Designing a nanobody against a Bacillus pseudomycoides treble clef zinc finger protein

The surface that the binder covers is assembled from separate stretches of the target chain: short strands, a loop near the N-terminus, and helical segments toward the C-terminus. The target is a treble clef zinc finger domain-containing protein from Bacillus pseudomycoides, possibly just one domain of it, and the binder is a nanobody (VHH).

Target sequence: MKKSFYDWCIENNKEHFLAEWDHEQNEDLEIKEIGYGSNKNAWWIGRCNHQWISTIKNRVRGNGCPICYEANGRKIAQILFYEMKIISQSKSLFY

Starting nanobody: QVQLQESGGGLVQAGGSLRLSCAASGIISNVDRMAWYRQTPGKQRERIAIIKSDGSTRYVDSVKGRFTISRDDAKNTMYLQMNSLIPEDTAVYYCNLMLVYRGFGFQFWGRGTQVTVSS

The predicted pose of the binder on its target:
């Protein structure tokens, strides 16, 4: 019987990962049954109010919101928002 | 840019039906899910139906069996078929779309369409 993500978080003092779980967008996933090594994607909302998608396994490995957990996270987020804006605008340009 | 436009709202008698449409324009790539929300004054916006990229759907209990979400990929349009309407269904209905770009989620909203169900 494999350890659930929920149980793993409790046992490893990672309760803040549970607080980041986007319950609305993850309604088809059972946090107390899905394995902590699962490759299934889940949605996360950090205290920074950014949302991102990442596998359970990646969150367990420490990969979180790029903006909150990286020294250059704000710079990275600004680049990503700018790229998304350009893609949205350039594909809607009259060309 | 992604733009969403709802249509099909209006006044309908209890027991009646309406079909809402949400036409999406712009670059619609990496769509993770589309959804219908509704809001009455003074309350939080509630997601009532969702359709994911794999075609799976989900509904809140209050509309299950009466409302059907669907999409027509050829027309980039999502629909909400609303049957057996009751006065409690009166609300502004919003369509919602979530894109994924480089791991980040980006939500887009329509302006909303009023649905009024008279007794």
């Amino acid at each position: 019987m494999k350890k659930s993500f929920y149980d793993w978080c409790i046992e490893n003092n990672k309760e803040h990962f549970l607080a980041e779980w986007d319950h609305e967008q993850n309604e088809d996933l059972e946090i107390k049954e899905i394995g902590y090594g699962s490759n299934k994607n889940a949605w996360w909302i950090g205290r920074c109010n950014h949302q991102w998608i990442s596998t359970i396994k990646n969150r367990v490995r420490g990969n979180g919101c790029p903006i909150c957990y990286e020294a250059n996270g704000r710079k990275i987020a600004q680049i990503l928002f700018y790229e998304m804006k350009i893609i949205s605008q350039s594909k809607s340009l009259f060309y | 840019q992604v733009q969403l436009q709802e249509s099909g709202g209006g006044l309908v008698q209890a027991g009646g039906s309406l079909r809402l449409s949400c036409a999406a324009s712009g670059i619609i790539s990496n769509v993770d899910r589309m959804a219908w929300y509704r809001q009455t004054p003074g309350k939080q916006r509630e997601r009532i139906a969702i359709i994911k990229s794999d075609g799976s759907t989900r509904y809140v209990d209050s509309v299950k069996g009466r409302f059907t979400i669907s999409r027509d990929d050829a027309k980039n349009t999502m629909y909400l078929q609303m049957n057996s309407l009751i006065p409690e269904d009166t609300a502004v209905y919003y369509c919602n779309l979530m894109l994924v770009y480089r791991g980040f989620g980006f939500q887009f909203w329509g302006r909303g369409t009023q649905v009024t169900v008279s007794s």

Residues are numbered sequentially along each chain, without an antibody numbering scheme. The structures and the effect of every replacement are inferred from computer predictions, not measured. Each variant is built on the working design, the best so far, and compared with it. Replacements are always in the binder.

Q: What does R33→Q in CDR1 do to the starting nanobody?

A: It is predicted to be deleterious. Glutamine keeps a polar side chain but gives up arginine's charge and some of its reach. Neither the start nor the variant can be placed reliably on the target, so contacts cannot explain the difference. R33 stays.

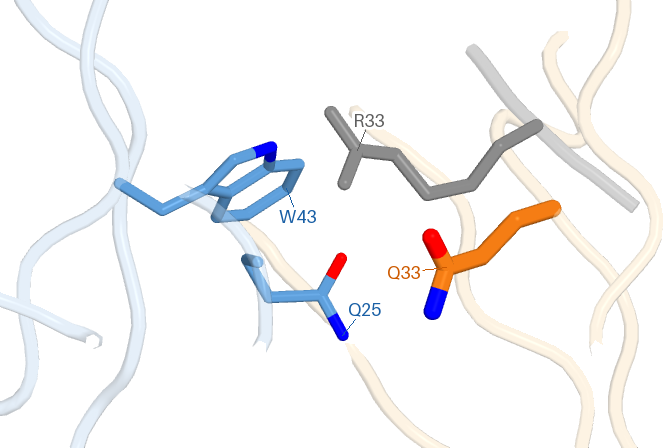
R33→Q near target Q25 and W43, with the old side chain in gray, the new one in orange and target residues in blue. The close-ups each come from a single predicted structure, whose polar contacts are dashed; some don't hold up in repeat predictions, and the text doesn't count them.

Q: How does G105→T in CDR3 fare?

A: The prediction is neutral. Threonine puts a small, branched side chain where there was none, but the binding pose is uncertain either way. The working design keeps its glycine.

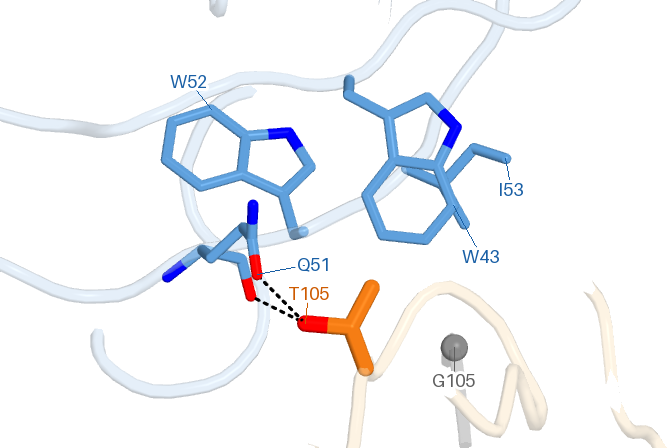
G105→T with target W43, Q51, W52 and I53.

Q: What about R58→I in CDR2?

A: Predicted affinity is lower. A long, positive side chain becomes a shorter hydrophobic one, with no dependable pose to show why that matters. The replacement is dropped.

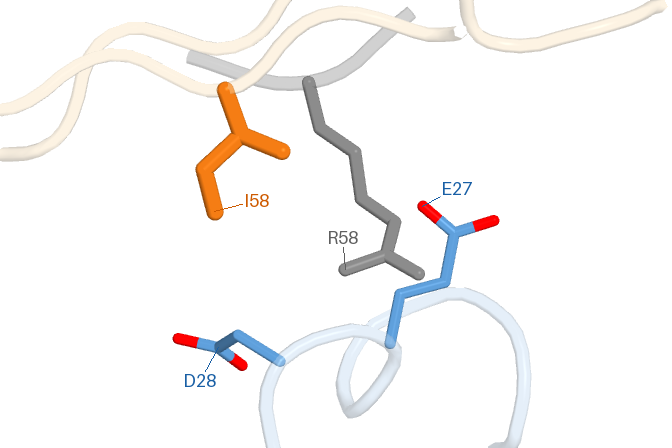
R58→I beside target E27 and D28.

Q: And R58→Y?

A: This is predicted to be deleterious too. Tyrosine offers bulk and a hydrogen-bonding group, but like isoleucine it has no positive charge. That shared loss is only a clue while the pose is unresolved, and R58 remains.

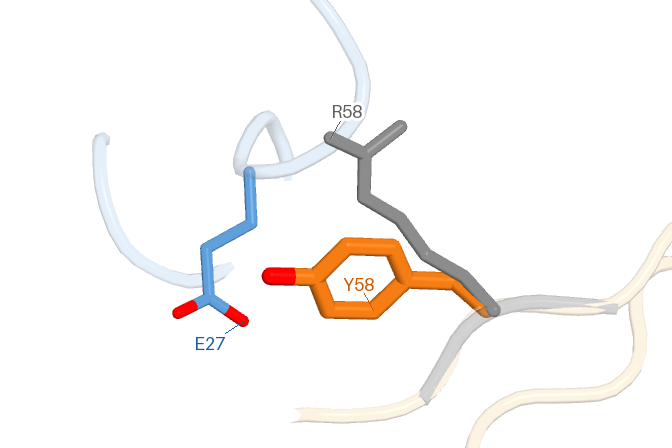
R58→Y near target E27, with the old binder laid onto the new pose.

Q: What follows from G103→N in CDR3?

A: The replacement is predicted to be beneficial. Where the glycine version has no settled position, this variant docks in a defined way. N103 packs against target I53, and their backbones form a hydrogen bond. Glycine could make that bond too, so the gain may come from the added packing or from a less flexible loop. N103 enters the working design.

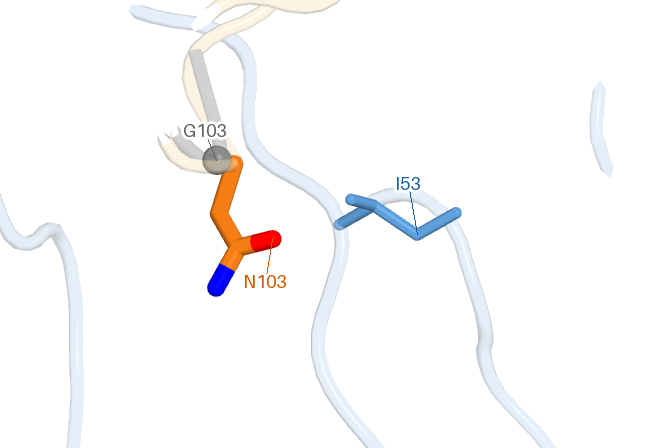
G103→N next to target I53.

Q: With N103 in place, what does R58→I do?

A: Predicted affinity is much lower. In the working design, R58 lies against target E27 and D28 and forms salt bridges with them. Isoleucine cannot pair with these acidic loop residues, and the variant loses its defined pose. A need for positive charge here would also fit the earlier isoleucine and tyrosine results. R58 is kept.

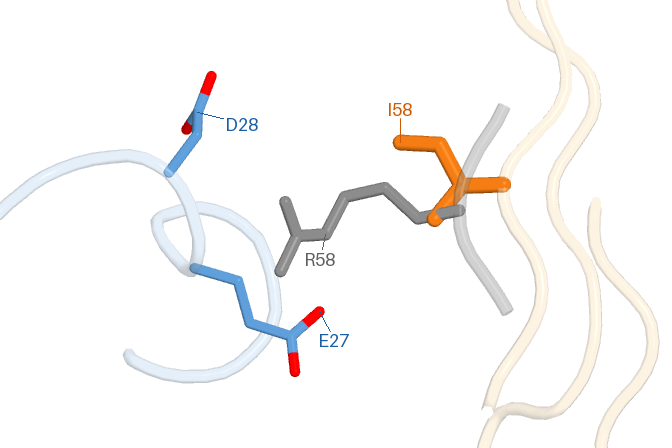
R58→I with target E27 and D28.

Q: How does R33→Y compare?

A: It is predicted to be strongly deleterious. R33 hydrogen-bonds to target Q25, including its backbone, and packs against target W43. With tyrosine, no reliable pose remains. Arginine can lie along a tryptophan while donating hydrogen bonds from its tip, a combination that a rigid ring or the shorter glutamine probably cannot reproduce here. The working design is unchanged.

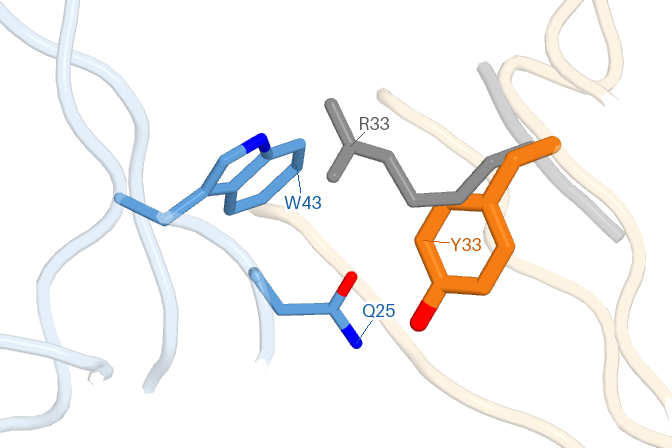
R33→Y near target Q25 and W43, with the variant laid onto the earlier design's pose.

Q: What happens with G105→R?

A: Predicted affinity falls sharply. G105 makes a backbone-to-backbone hydrogen bond with Q51 on a target strand, whereas the arginine variant cannot be docked with confidence. The close approach of the backbones may leave too little room for a long, charged side chain. The variant is set aside.

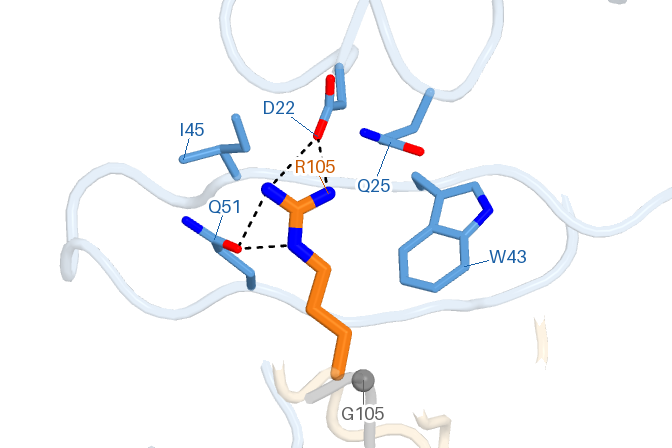
G105→R among target D22, Q25, W43, I45 and Q51.

Q: And G105→A?

A: Predicted affinity is higher. Alanine preserves the backbone bond with target Q51 and adds packing against target W43 and Q51, which suggests a space suited to a methyl group. The earlier neutral result for threonine, obtained without a settled pose, says little about its size.

Elsewhere, binder I27, S29 and V100 gain contact with target M84, S88 and I53, respectively. Binder I27 leaves target Q89, R33 loses its bond to the backbone of target Q25, and N103 stops packing on target I53. A105 is carried forward.

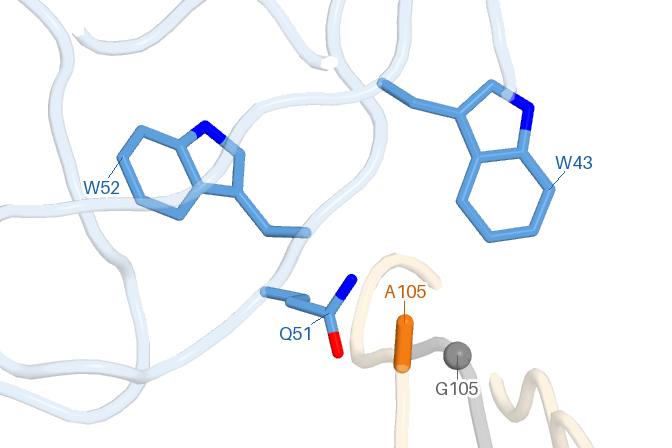
G105→A with target W43, Q51 and W52.

Q: What is the effect of Y101→I in CDR3?

A: It is predicted to be neutral. Y101 packs against target L80, E83, M84 and I87 and hydrogen-bonds to E83. Isoleucine retains only the packing with E83 and I87. Binder R102 gains contact with target I79, while binder S29 and R47 lose their packing on target S88 and E24. The tyrosine's ring and hydroxyl thus appear dispensable in this pose, but with nothing gained overall, Y101 stays.

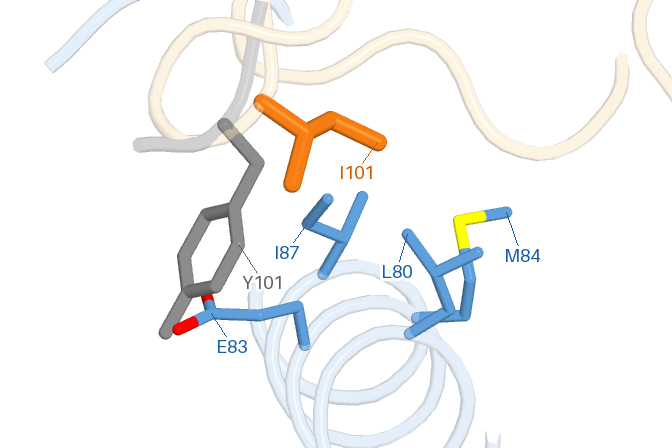
Y101→I facing target L80, E83, M84 and I87.

Q: What do Y101→R, F104→Y and F106→T do together in CDR3?

A: The combination is predicted to be highly deleterious. Beforehand, Y101 rests on the target's C-terminal helical region, F104 packs against target P66, I67, I76 and L80, and F106 against target F81. Afterward the pose is uncertain. Each replacement makes a side chain more polar against a largely hydrophobic surface, a plausible cause, though the blame cannot be divided among them. None is kept.

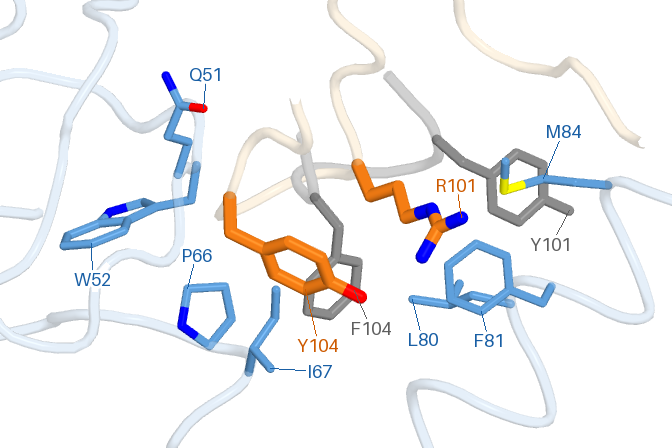
F104→Y and Y101→R near target Q51, W52, P66, I67, L80, F81 and M84, with the variant laid onto the earlier design's pose.

Q: What about S53→R in CDR2, with N103→D and Q107→F in CDR3?

A: This variant has far lower predicted affinity. In the working design, binder S53 only grazes target F94, Q107 just brushes target Q51, and N103 is backbone-bonded to target I53. The variant has no trustworthy pose. Added bulk at the margins or a negative charge beside the strand could be responsible, but the contacts cannot say which. All three are discarded.

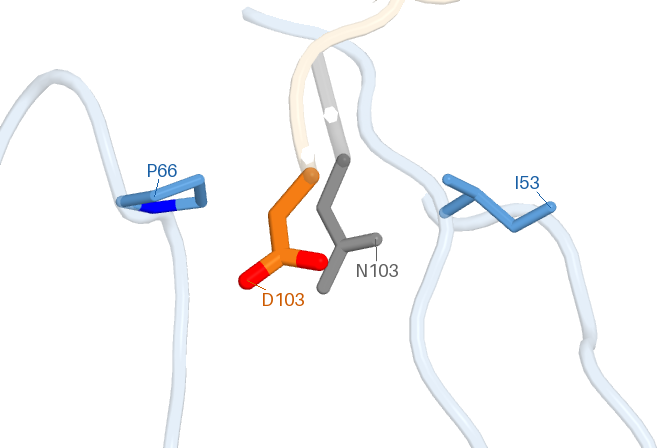
N103→D near target I53 and P66.

Q: How do M98→I, F104→I and Q107→N, all in CDR3, fare together?

A: Predicted affinity is much higher. I98 packs against target W43, as methionine did. I104 keeps phenylalanine's contact with target P66 and I67 but meets I79 in place of I76 and L80. N107 turns a glancing contact with target Q51 into a hydrogen bond.

The pose also shifts. Binder V2 now packs against target I86 and bonds to it backbone to backbone, and the backbone of binder S29 hydrogen-bonds to target Y82. Binder I27, S29 and V31 lose their packing on target M84, S88 and F94. More compact side chains of similar character may let the surfaces fit better, but no single replacement can take the credit. All three join the working design.

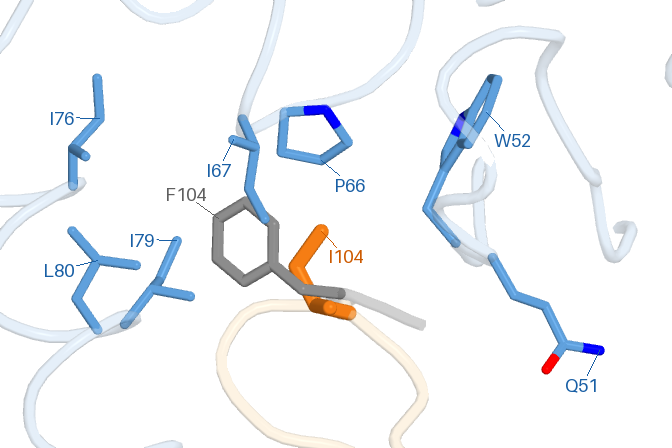
F104→I with target Q51, W52, P66, I67, I76, I79 and L80.

Q: What does F106→W do?

A: The prediction is deleterious. In the shifted pose, F106 packs against target Y82, E83 and I86. Tryptophan contacts target M84 instead, and binder V2 loses its packing on target I86. A new hydrogen bond from binder R47 to the backbone of target E24 does not make up for this. The larger ring probably fits the phenylalanine's site poorly, and F106 is retained.

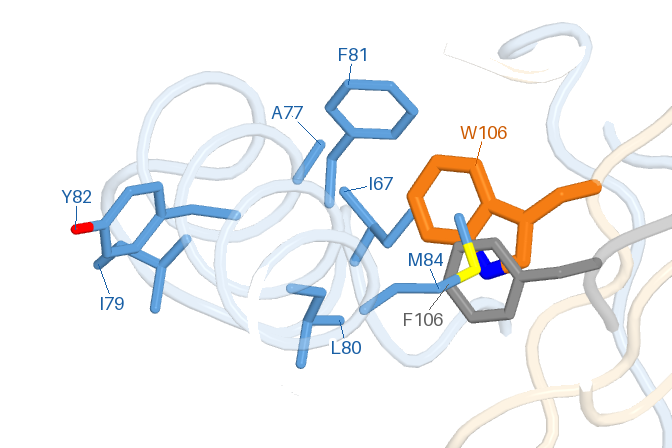
F106→W with target I67, A77, I79, L80, F81, Y82 and M84.

Q: What if position 105 reverts, with A105→G?

A: Predicted affinity drops. Glycine keeps the backbone bond to target Q51 but loses the packing on target W43 and Q51. The pose moves, parting binder V2 from target I86 and binder I27 from target K85. Binder R47 and Y101 gain hydrogen bonds to the backbone of target E24 and to E83, and V100 reaches target W43. Alanine is nonetheless favored in both backgrounds tested, supporting a role for its methyl group, and it stays.

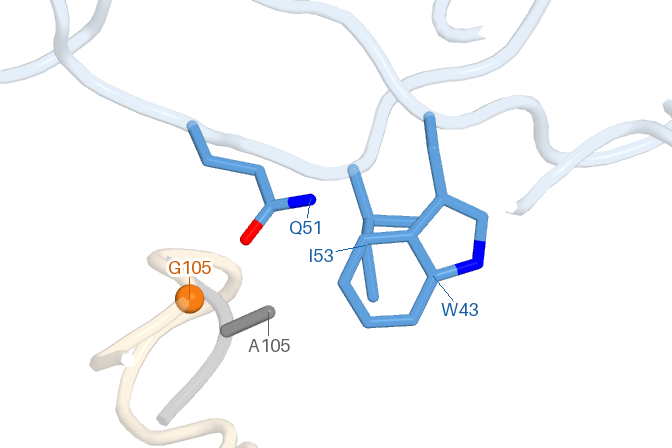
A105→G with target W43, Q51 and I53.

Q: What comes of R33→F?

A: It is predicted to be severely deleterious. R33 still hydrogen-bonds to target Q25 and packs on target W43. Phenylalanine could in principle pack against a tryptophan, but it cannot supply that bond, and the model no longer places the binder with confidence. As with glutamine and tyrosine, the likely deficit is arginine's blend of reach, charge and hydrogen bonding. R33 remains.

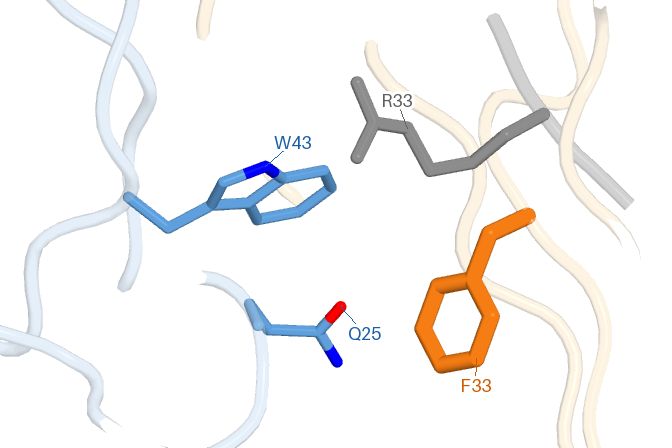
R33→F beside target Q25 and W43.

Q: How does N107→R turn out?

A: Its predicted affinity is lower. Arginine trades asparagine's hydrogen bond with target Q51 for packing against it, and forms a salt bridge with target D22. The pose shifts, bringing binder Y101 and R102 into a hydrogen bond and a salt bridge, respectively, with target E83. Meanwhile binder V2 comes away from target I86, and I27 from target K85. The new charge pairs apparently do not repay what is lost, so N107 is kept.

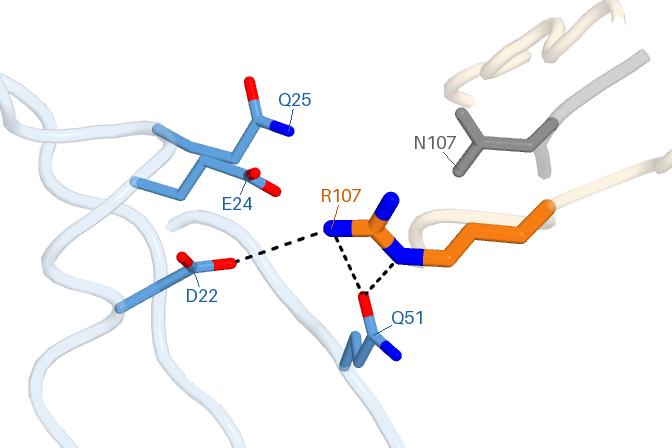
N107→R among target D22, E24, Q25 and Q51.

The best design overall carries M98→I, G103→N, F104→I, G105→A and Q107→N, all in CDR3. Its predicted affinity is far higher than the start's, and its interface is modelled with confidence.

Final nanobody: QVQLQESGGGLVQAGGSLRLSCAASGIISNVDRMAWYRQTPGKQRERIAIIKSDGSTRYVDSVKGRFTISRDDAKNTMYLQMNSLIPEDTAVYYCNLILVYRNIAFNFWGRGTQVTVSS

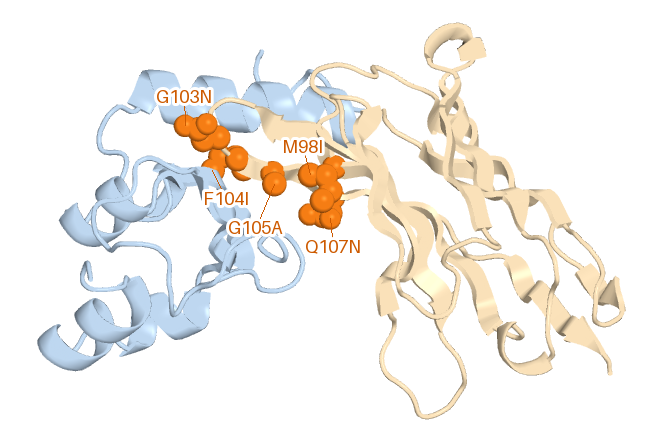
The whole final complex, with the target in pale blue, the binder in pale orange and the side chains that differ from the start as orange spheres.

Against the target's strands, the predictions favor a closely fitted CDR3. Binder N103 and A105 make backbone bonds to target I53 and Q51, with alanine preferred at 105 over glycine or arginine. A short polar side chain at 107 bonds to target Q51, and hydrophobic I98 and V100 cover target W43 and I53.

On the helical side, they favor hydrophobic side chains that fit without excess bulk: binder I104 against target P66, I67 and I79, and F106 against target Y82, E83 and I86. Binder V2, L99 and F108 also meet target I86, and V2's packing there is lost in the variants at 105, 106 and 107 that fall short of the final design. Position 101 tolerates isoleucine in the earlier pose.

At the target's acidic loop, they favor positive charge. Binder R58 pairs with target E27 and D28, supported by R47 and K52, which are not varied here, while R33 links target Q25 and W43. The changes to avoid, by these predictions, are replacing R33 or R58, enlarging 105, 106 or 107 to long or bulky side chains, and making CDR3's aromatic positions more polar all at once.